Side-chain chemistry of a nanobody against a Vairimorpha THUMP domain-containing protein

A protein surface that mixes charged, polar and hydrophobic side chains poses an awkward problem: a binder has to cover the greasy parts while replacing the water it strips from the polar ones. Here a nanobody (VHH) faces that problem on a THUMP domain-containing protein from Vairimorpha. All structures and outcomes are computed, so each verdict reflects how a modelled interface scores and none comes from an experiment.

The target sequence is: MKGGFFVSCKKGKEKKAFLELQTILNSFISNSELQKDYCTFNVAEEIEDELKNLRTSYFSIHFTYKSLLYVSNSSTFLSSKLFRMLKERHVLLEYVHRIFPLDHYFTYNAEYIKKLISNIDKSLTFKIEYKETFAVKNSKKEVFKTITGTLQGMKVDLKNPHYLILVQVLKNDLGITILENFTDSFNFSRNLN

The starting nanobody is: QVQLVESGGGSVQAGGSLRLSCAASGRPLSFYAVAWFRQAPGKERENVAVIDKDGGKTYYAESVKGRFTISRDNAKNTVYLQMNSLKPEDTAVYYCAADRLADLRARHPLEYLYWGQGTQVTVSS

This is the structural model for those sequences.
Amino acid sequence: MKGGFFVSCKKGKEKKAFLELQTILNSFISNSELQKDYCTFNVAEEIEDELKNLRTSYFSIHFTYKSLLYVSNSSTFLSSKLFRMLKERHVLLEYVHRIFPLDHYFTYNAEYIKKLISNIDKSLTFKIEYKETFAVKNSKKEVFKTITGTLQGMKVDLKNPHYLILVQVLKNDLGITILENFTDSFNFSRNLN
Amino acid sequence: QVQLVESGGGSVQAGGSLRLSCAASGRPLSFYAVAWFRQAPGKERENVAVIDKDGGKTYYAESVKGRFTISRDNAKNTVYLQMNSLKPEDTAVYYCAADRLADLRARHPLEYLYWGQGTQVTVSS
């Protein structure tokens, strides 16, 4: 099951938000092919590279509603890894406000959730960061029951968790990621003025 | 968090051997795939070898196959890189890296969350 990004943006700017996000993420993927080119300023080559990136469709819009969109990720890199690059590079965006990386996205299934969260060190701490859009009744209750039941005995730390279990529900679908030692924000908005 | 410290680097003549160690503290390395990377002056960091979480499967870059061996000792919380038949082109800073989600296909530095500070290996002709 492929992951992606849940994205909030400026009202009415969903397509522009998608395009600026896609451009940045594509640049990470191109560099990750280990094309370690020393600085060669070739305008024609740079334009040709941008055209190649536009033709390579690693990201697409799966869902749009007002200022929200879900961007699917078909690249070979986990969404959480690309998200860390955004943070490491201190990326700020004009139309995008927040970005939530989802390594796994699937129709709700408690057994999948259990499988995905079982491979962590239960001697450490965790927190659940939960959001929902158009969720069916009791979605939050069922998700929390599954996670806390699977991680029974594991300590919660709401301020400085070792594991941040990020959950996003859209209708009957669920996205999930585990972030380790994440103390930064999900905000990427350029100057708020 | 897991902290990684490399050791065992140094100078050696071509054809010689060195054994690098990557000692971990803070967390058991059994939770992580571990890789060795190297970076020569003026070049990009490149993958040398990967070992999976349970230590059964390995990957080697073509330039080191048959000469280098990656292994792990979970009781000592340490991963090793045995380097034999060393060549001058093996001269680099060697880094170990670890990640909970990596597998044998994780050959790019982007795939790894935790890094050591590196150890210099110099091979003279």

Residues are numbered sequentially along each chain, without an antibody numbering scheme. Every substitution is in the nanobody, and each candidate is built from and compared with the working design, the best one so far. At first this is the starting nanobody, which cannot be placed reliably on the target.

The first candidate changes Arg100 to Gln and Glu111 to Arg, both in CDR3, and scores below the working design. The pair removes a positive charge at one point in the loop and reverses a negative charge at another. The placement stays uncertain, and neither substitution is kept.

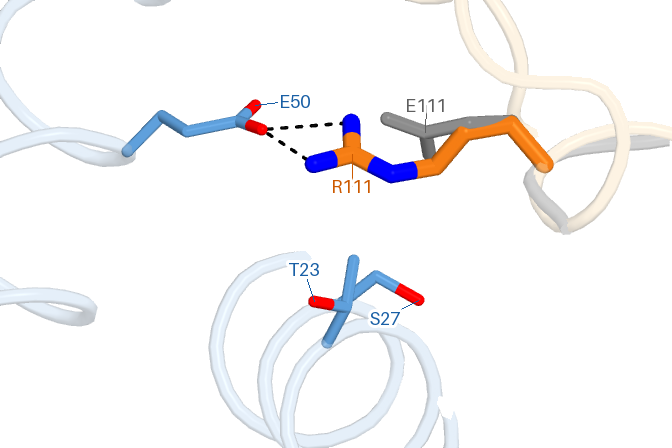
Glu111 to Arg near target Thr23, Ser27 and Glu50, with the old side chain in gray, the new one in orange and target residues in blue. Here and below, any dashes link polar atoms that lie close in one sampled model; the text goes by what most predictions agree on, which may be fewer bonds.

Combining Glu111 to Asp with Leu113 to Glu is predicted to be deleterious. CDR3 gets a shorter acid and trades a hydrophobic side chain for another negative charge, without settling on any part of the target.

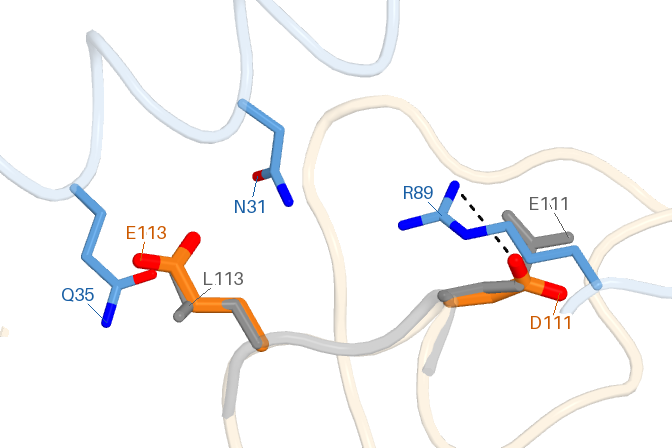
Glu111 to Asp and Leu113 to Glu, with target Asn31, Gln35 and Arg89.

With Asp99 to Gln and Leu110 to Tyr, the nanobody ranks lower. These CDR3 changes neutralize a carboxylate and replace an aliphatic group with a larger phenol. There are no trustworthy contacts to show which is responsible.

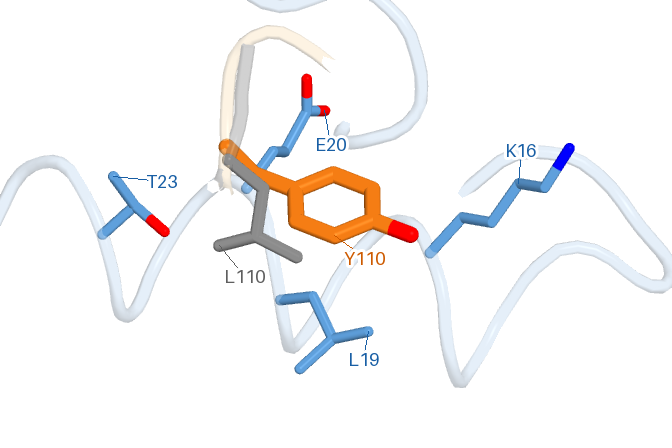
Leu110 to Tyr, with target Lys16, Leu19, Glu20 and Thr23.

Ser30 to Lys in CDR1, together with Glu111 to Asp in CDR3, scores below the working design. Adding a long, positively charged side chain to one loop and shortening an acid in the other leaves the complex poorly defined.

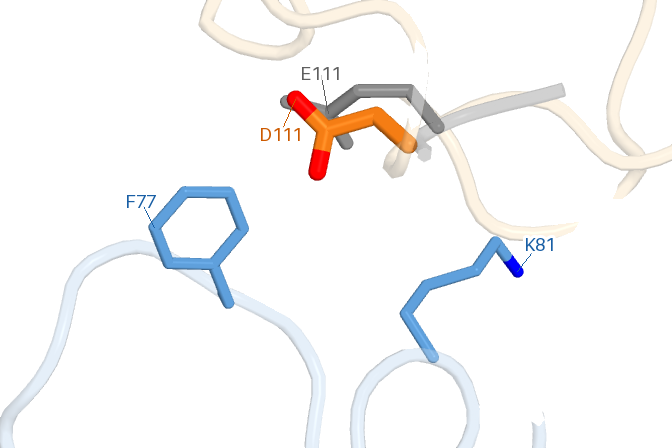
Glu111 to Asp, with target Phe77 and Lys81.

A candidate carrying Leu101 to Tyr and Tyr114 to Lys ranks lower. CDR3 gains an aromatic ring near its beginning and exchanges one for a flexible cation at its end. The model is too uncertain to separate the effects.

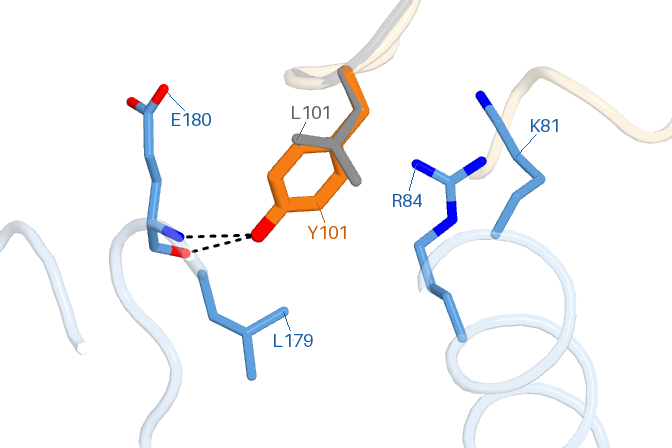
Leu101 to Tyr, with target Lys81, Arg84, Leu179 and Glu180.

Changing Phe31 to Lys in CDR1 and Arg100 to Ser in CDR3 is predicted to be deleterious. A phenyl ring and a guanidinium group, both able to cover a broad surface, are lost at once, though no dependable structure links either to the result.

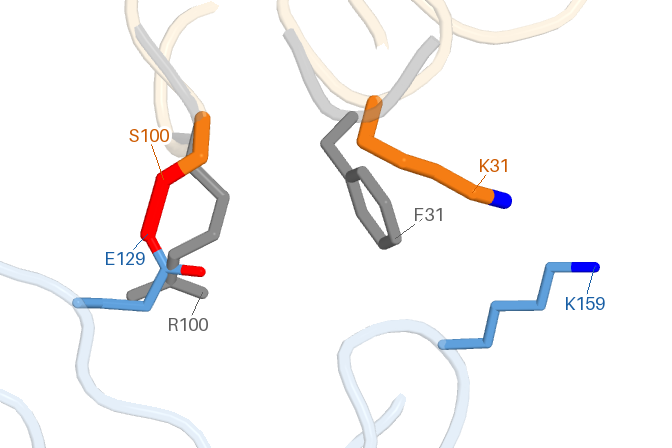
Arg100 to Ser and Phe31 to Lys, with target Glu129 and Lys159.

On its own, Glu111 to Asp scores below the working design. The charge is unchanged and the side chain is one methylene shorter. Contacts offer no explanation, but this substitution may have contributed to the decline in the earlier pairs that include it.

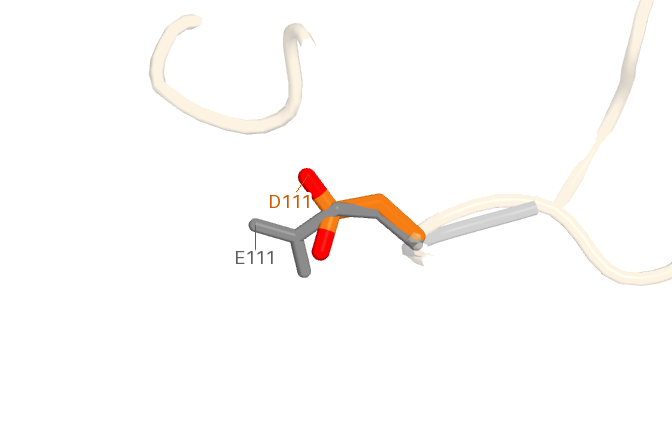
Glu111 to Asp, with no target residue close enough to be drawn.

Arg100 to Gln paired with Tyr114 to Asp ranks lower. Both make CDR3 more negative, and the second also removes an aromatic ring. The nanobody still has no convincing position on the target.

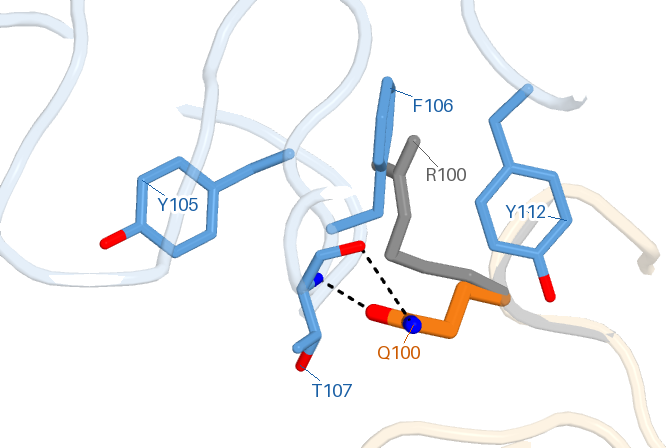
Arg100 to Gln, with the target's Tyr105, Phe106, Thr107 and Tyr112.

Leu101 to Ile plus Glu111 to Ile is predicted to be deleterious. Both CDR3 positions become beta-branched and hydrophobic, and the placement remains unresolved. The starting nanobody is still the working design.

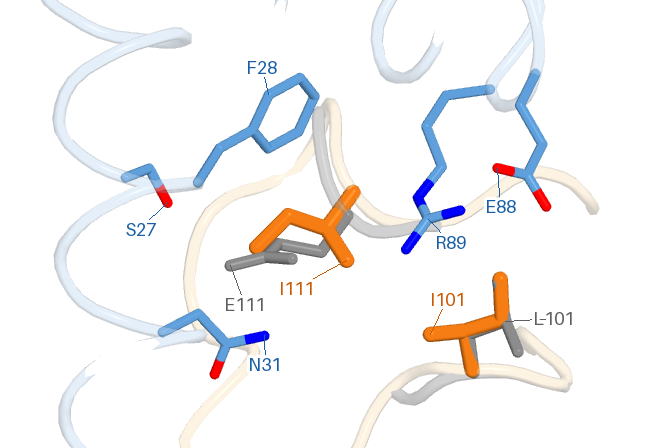
Glu111 to Ile and Leu101 to Ile, with target Ser27, Phe28, Asn31, Glu88 and Arg89.

With Glu111 to Trp and Leu113 to Arg, the candidate scores below the working design. CDR3 exchanges a carboxylate for a bulky indole and a hydrophobic side chain for a cation, making the loop more positive. The complex is too ill-defined for contacts to explain the result, and neither substitution is kept.

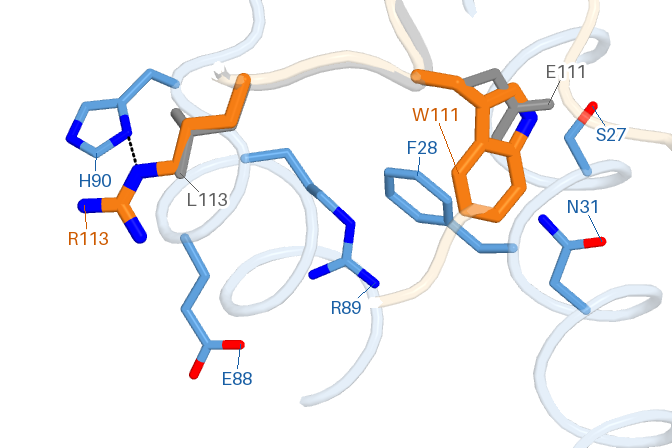
Leu113 to Arg and Glu111 to Trp, with target Ser27, Phe28, Asn31, Glu88, Arg89 and His90.

Leu101 to Thr, in CDR3, scores far above the working design. Where the leucine version has no reliable placement, this one takes up a defined position, with Thr101 resting against target Leu78 and hydrogen bonding to target Lys81. Threonine is smaller than leucine and offers both a methyl and a hydroxyl, which plausibly suits a spot where a hydrophobic side chain adjoins a charged one. The earlier results with the bulkier Tyr and Ile fit this reading, although each came with a second substitution. Thr101 is carried forward.

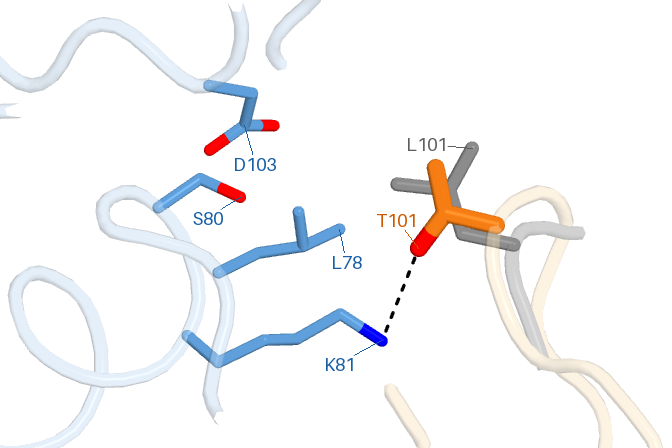
Leu101 to Thr, with target Leu78, Ser80, Lys81 and Asp103.

Pro28 to Asn in CDR1, combined with Glu111 to Gln in CDR3, ranks higher than the Thr101 design. Residue 28 only grazes target Asp121, before and after. Gln111 lies against target Phe77 as the glutamate does, but lacks its backbone hydrogen bond to target Lys81. Thr101 also loses its hydrogen bond to Lys81, so that bond appears dispensable.

The gains lie elsewhere: nanobody Arg27 now hydrogen bonds to target Asn181, and nanobody Tyr32 both presses against target Glu180 and hydrogen bonds to it. Removing the proline may let CDR1 settle differently, and a neutral amide may be easier than a carboxylate to hold beside a phenyl ring. Neither substitution is tested alone, so the credit cannot be divided, and both enter the working design.

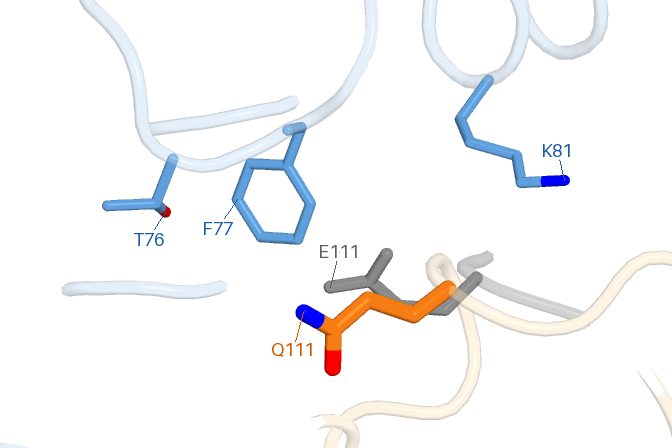
Glu111 to Gln, with target Thr76, Phe77 and Lys81.

Tyr112 to Lys, in CDR3, is predicted to be strongly deleterious. Tyr112 is joined to target Arg84 by a backbone hydrogen bond, whereas the lysine candidate cannot be positioned with confidence. That bond alone hardly explains so large an effect. The ring may help shape the loop, or a new positive charge may be unwelcome near target Arg84 and Lys81. The tyrosine stays.

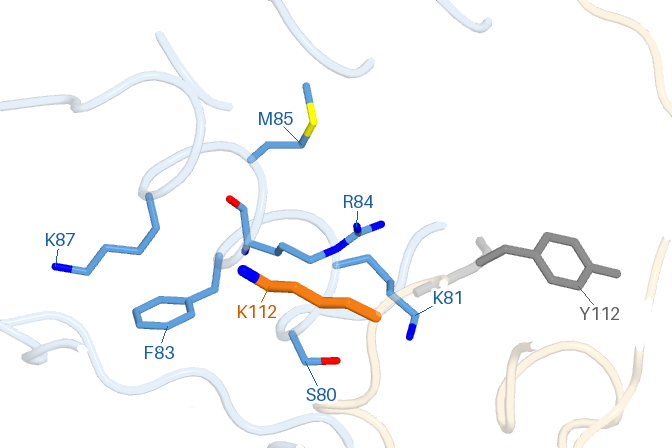
Tyr112 to Lys, with target Lys81, Phe83, Arg84, Met85 and Lys87.

The candidate with Asp99 to Leu, in CDR3, scores far below the working design. Asp99 forms a salt bridge with target Lys81, and with leucine in its place the defined complex is lost. Leucine has a similar branched shape but no charge, which suggests that pairing with the lysine is what matters here. Asp99 is retained.

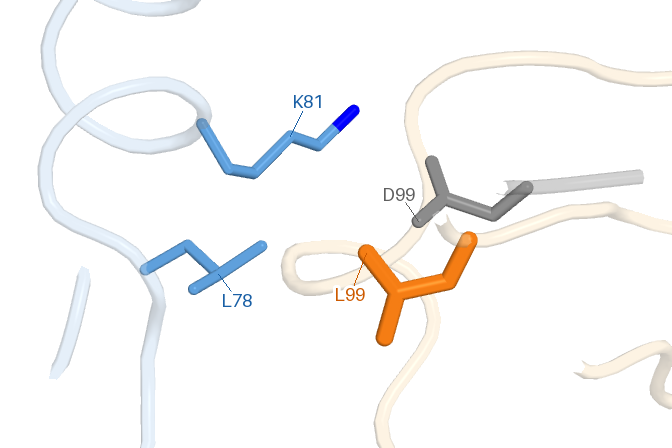
Asp99 to Leu, with target Leu78 and Lys81.

Asn28 to Leu, in CDR1, ranks lower. Either side chain makes only glancing contact with target Asp121, so the contacts do not account for the difference. A polar residue may simply suit this peripheral loop position better than a hydrophobic one. The working design keeps Asn28.

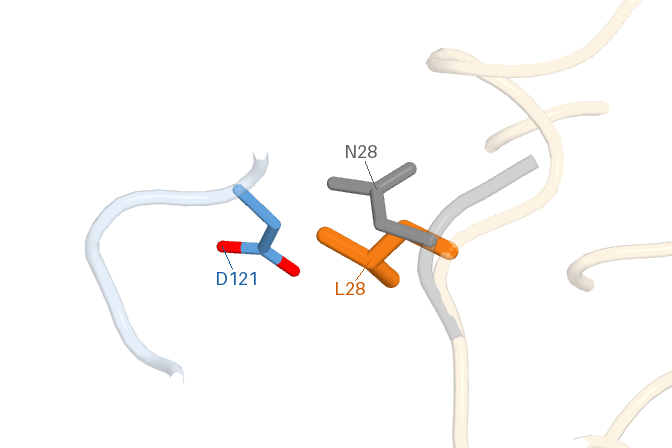
Asn28 to Leu, with target Asp121.

Together, Phe31 to Leu in CDR1 and Tyr114 to Ile in CDR3 rank far lower. In the working design, Phe31 lies across target Asn119, Ile120 and Asp121, while Tyr114 sits against target Glu180 and hydrogen bonds to it. The candidate has no reliable placement. Its aliphatic side chains lack the flat rings, and isoleucine has no hydroxyl to offer a carboxylate. Either substitution could be the cause, and neither is adopted.

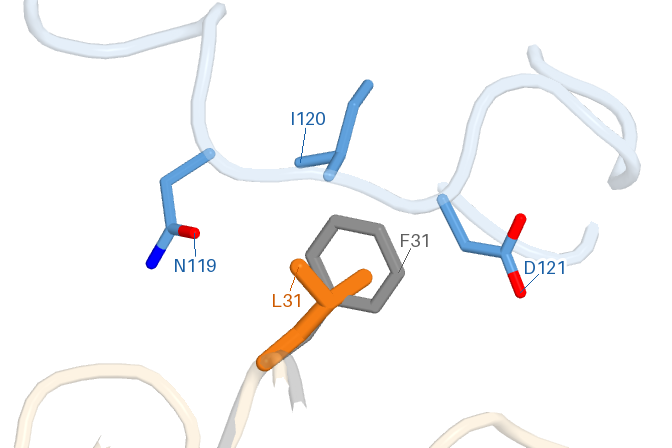
Phe31 to Leu, with target Asn119, Ile120 and Asp121.

The best design overall carries Pro28 to Asn, Leu101 to Thr and Glu111 to Gln. It scores far above the starting nanobody, and its interface is predicted with moderate confidence.

Its sequence is: QVQLVESGGGSVQAGGSLRLSCAASGRNLSFYAVAWFRQAPGKERENVAVIDKDGGKTYYAESVKGRFTISRDNAKNTVYLQMNSLKPEDTAVYYCAADRTADLRARHPLQYLYWGQGTQVTVSS

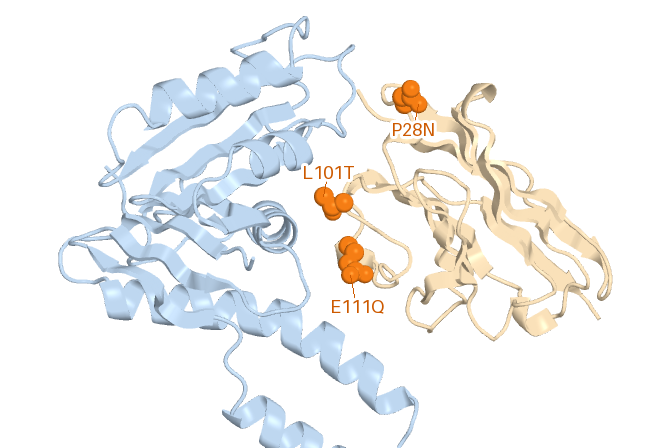
The whole final complex, with the target in pale blue, the nanobody in pale orange and the side chains that differ from the start as orange spheres.

The predictions favor an interface led by CDR3 and supported by CDR1, with partners for the target's charges. The clearest preferences are for a small, polar threonine at nanobody position 101 beside target Leu78, a carboxylate at 99 facing target Lys81, and tyrosine over lysine at 112 next to target Arg84. Target Glu180 is met by a salt bridge from nanobody Arg100 and hydrogen bonds from Tyr32 and Tyr114. For nonpolar contact, nanobody Leu110 covers target Phe77 and Met85, and nanobody Phe31 covers the target loop around Ile120. Neutral amides at 28 and 111 are favored as a pair.

The predictions argue against a hydrophobic replacement for Asp99, a lysine at 112, a leucine at 28 or 101, and the joint loss of the aromatic rings at 31 and 114. Aspartate at 111 is also disfavored, though that evidence comes only from candidates with uncertain placement.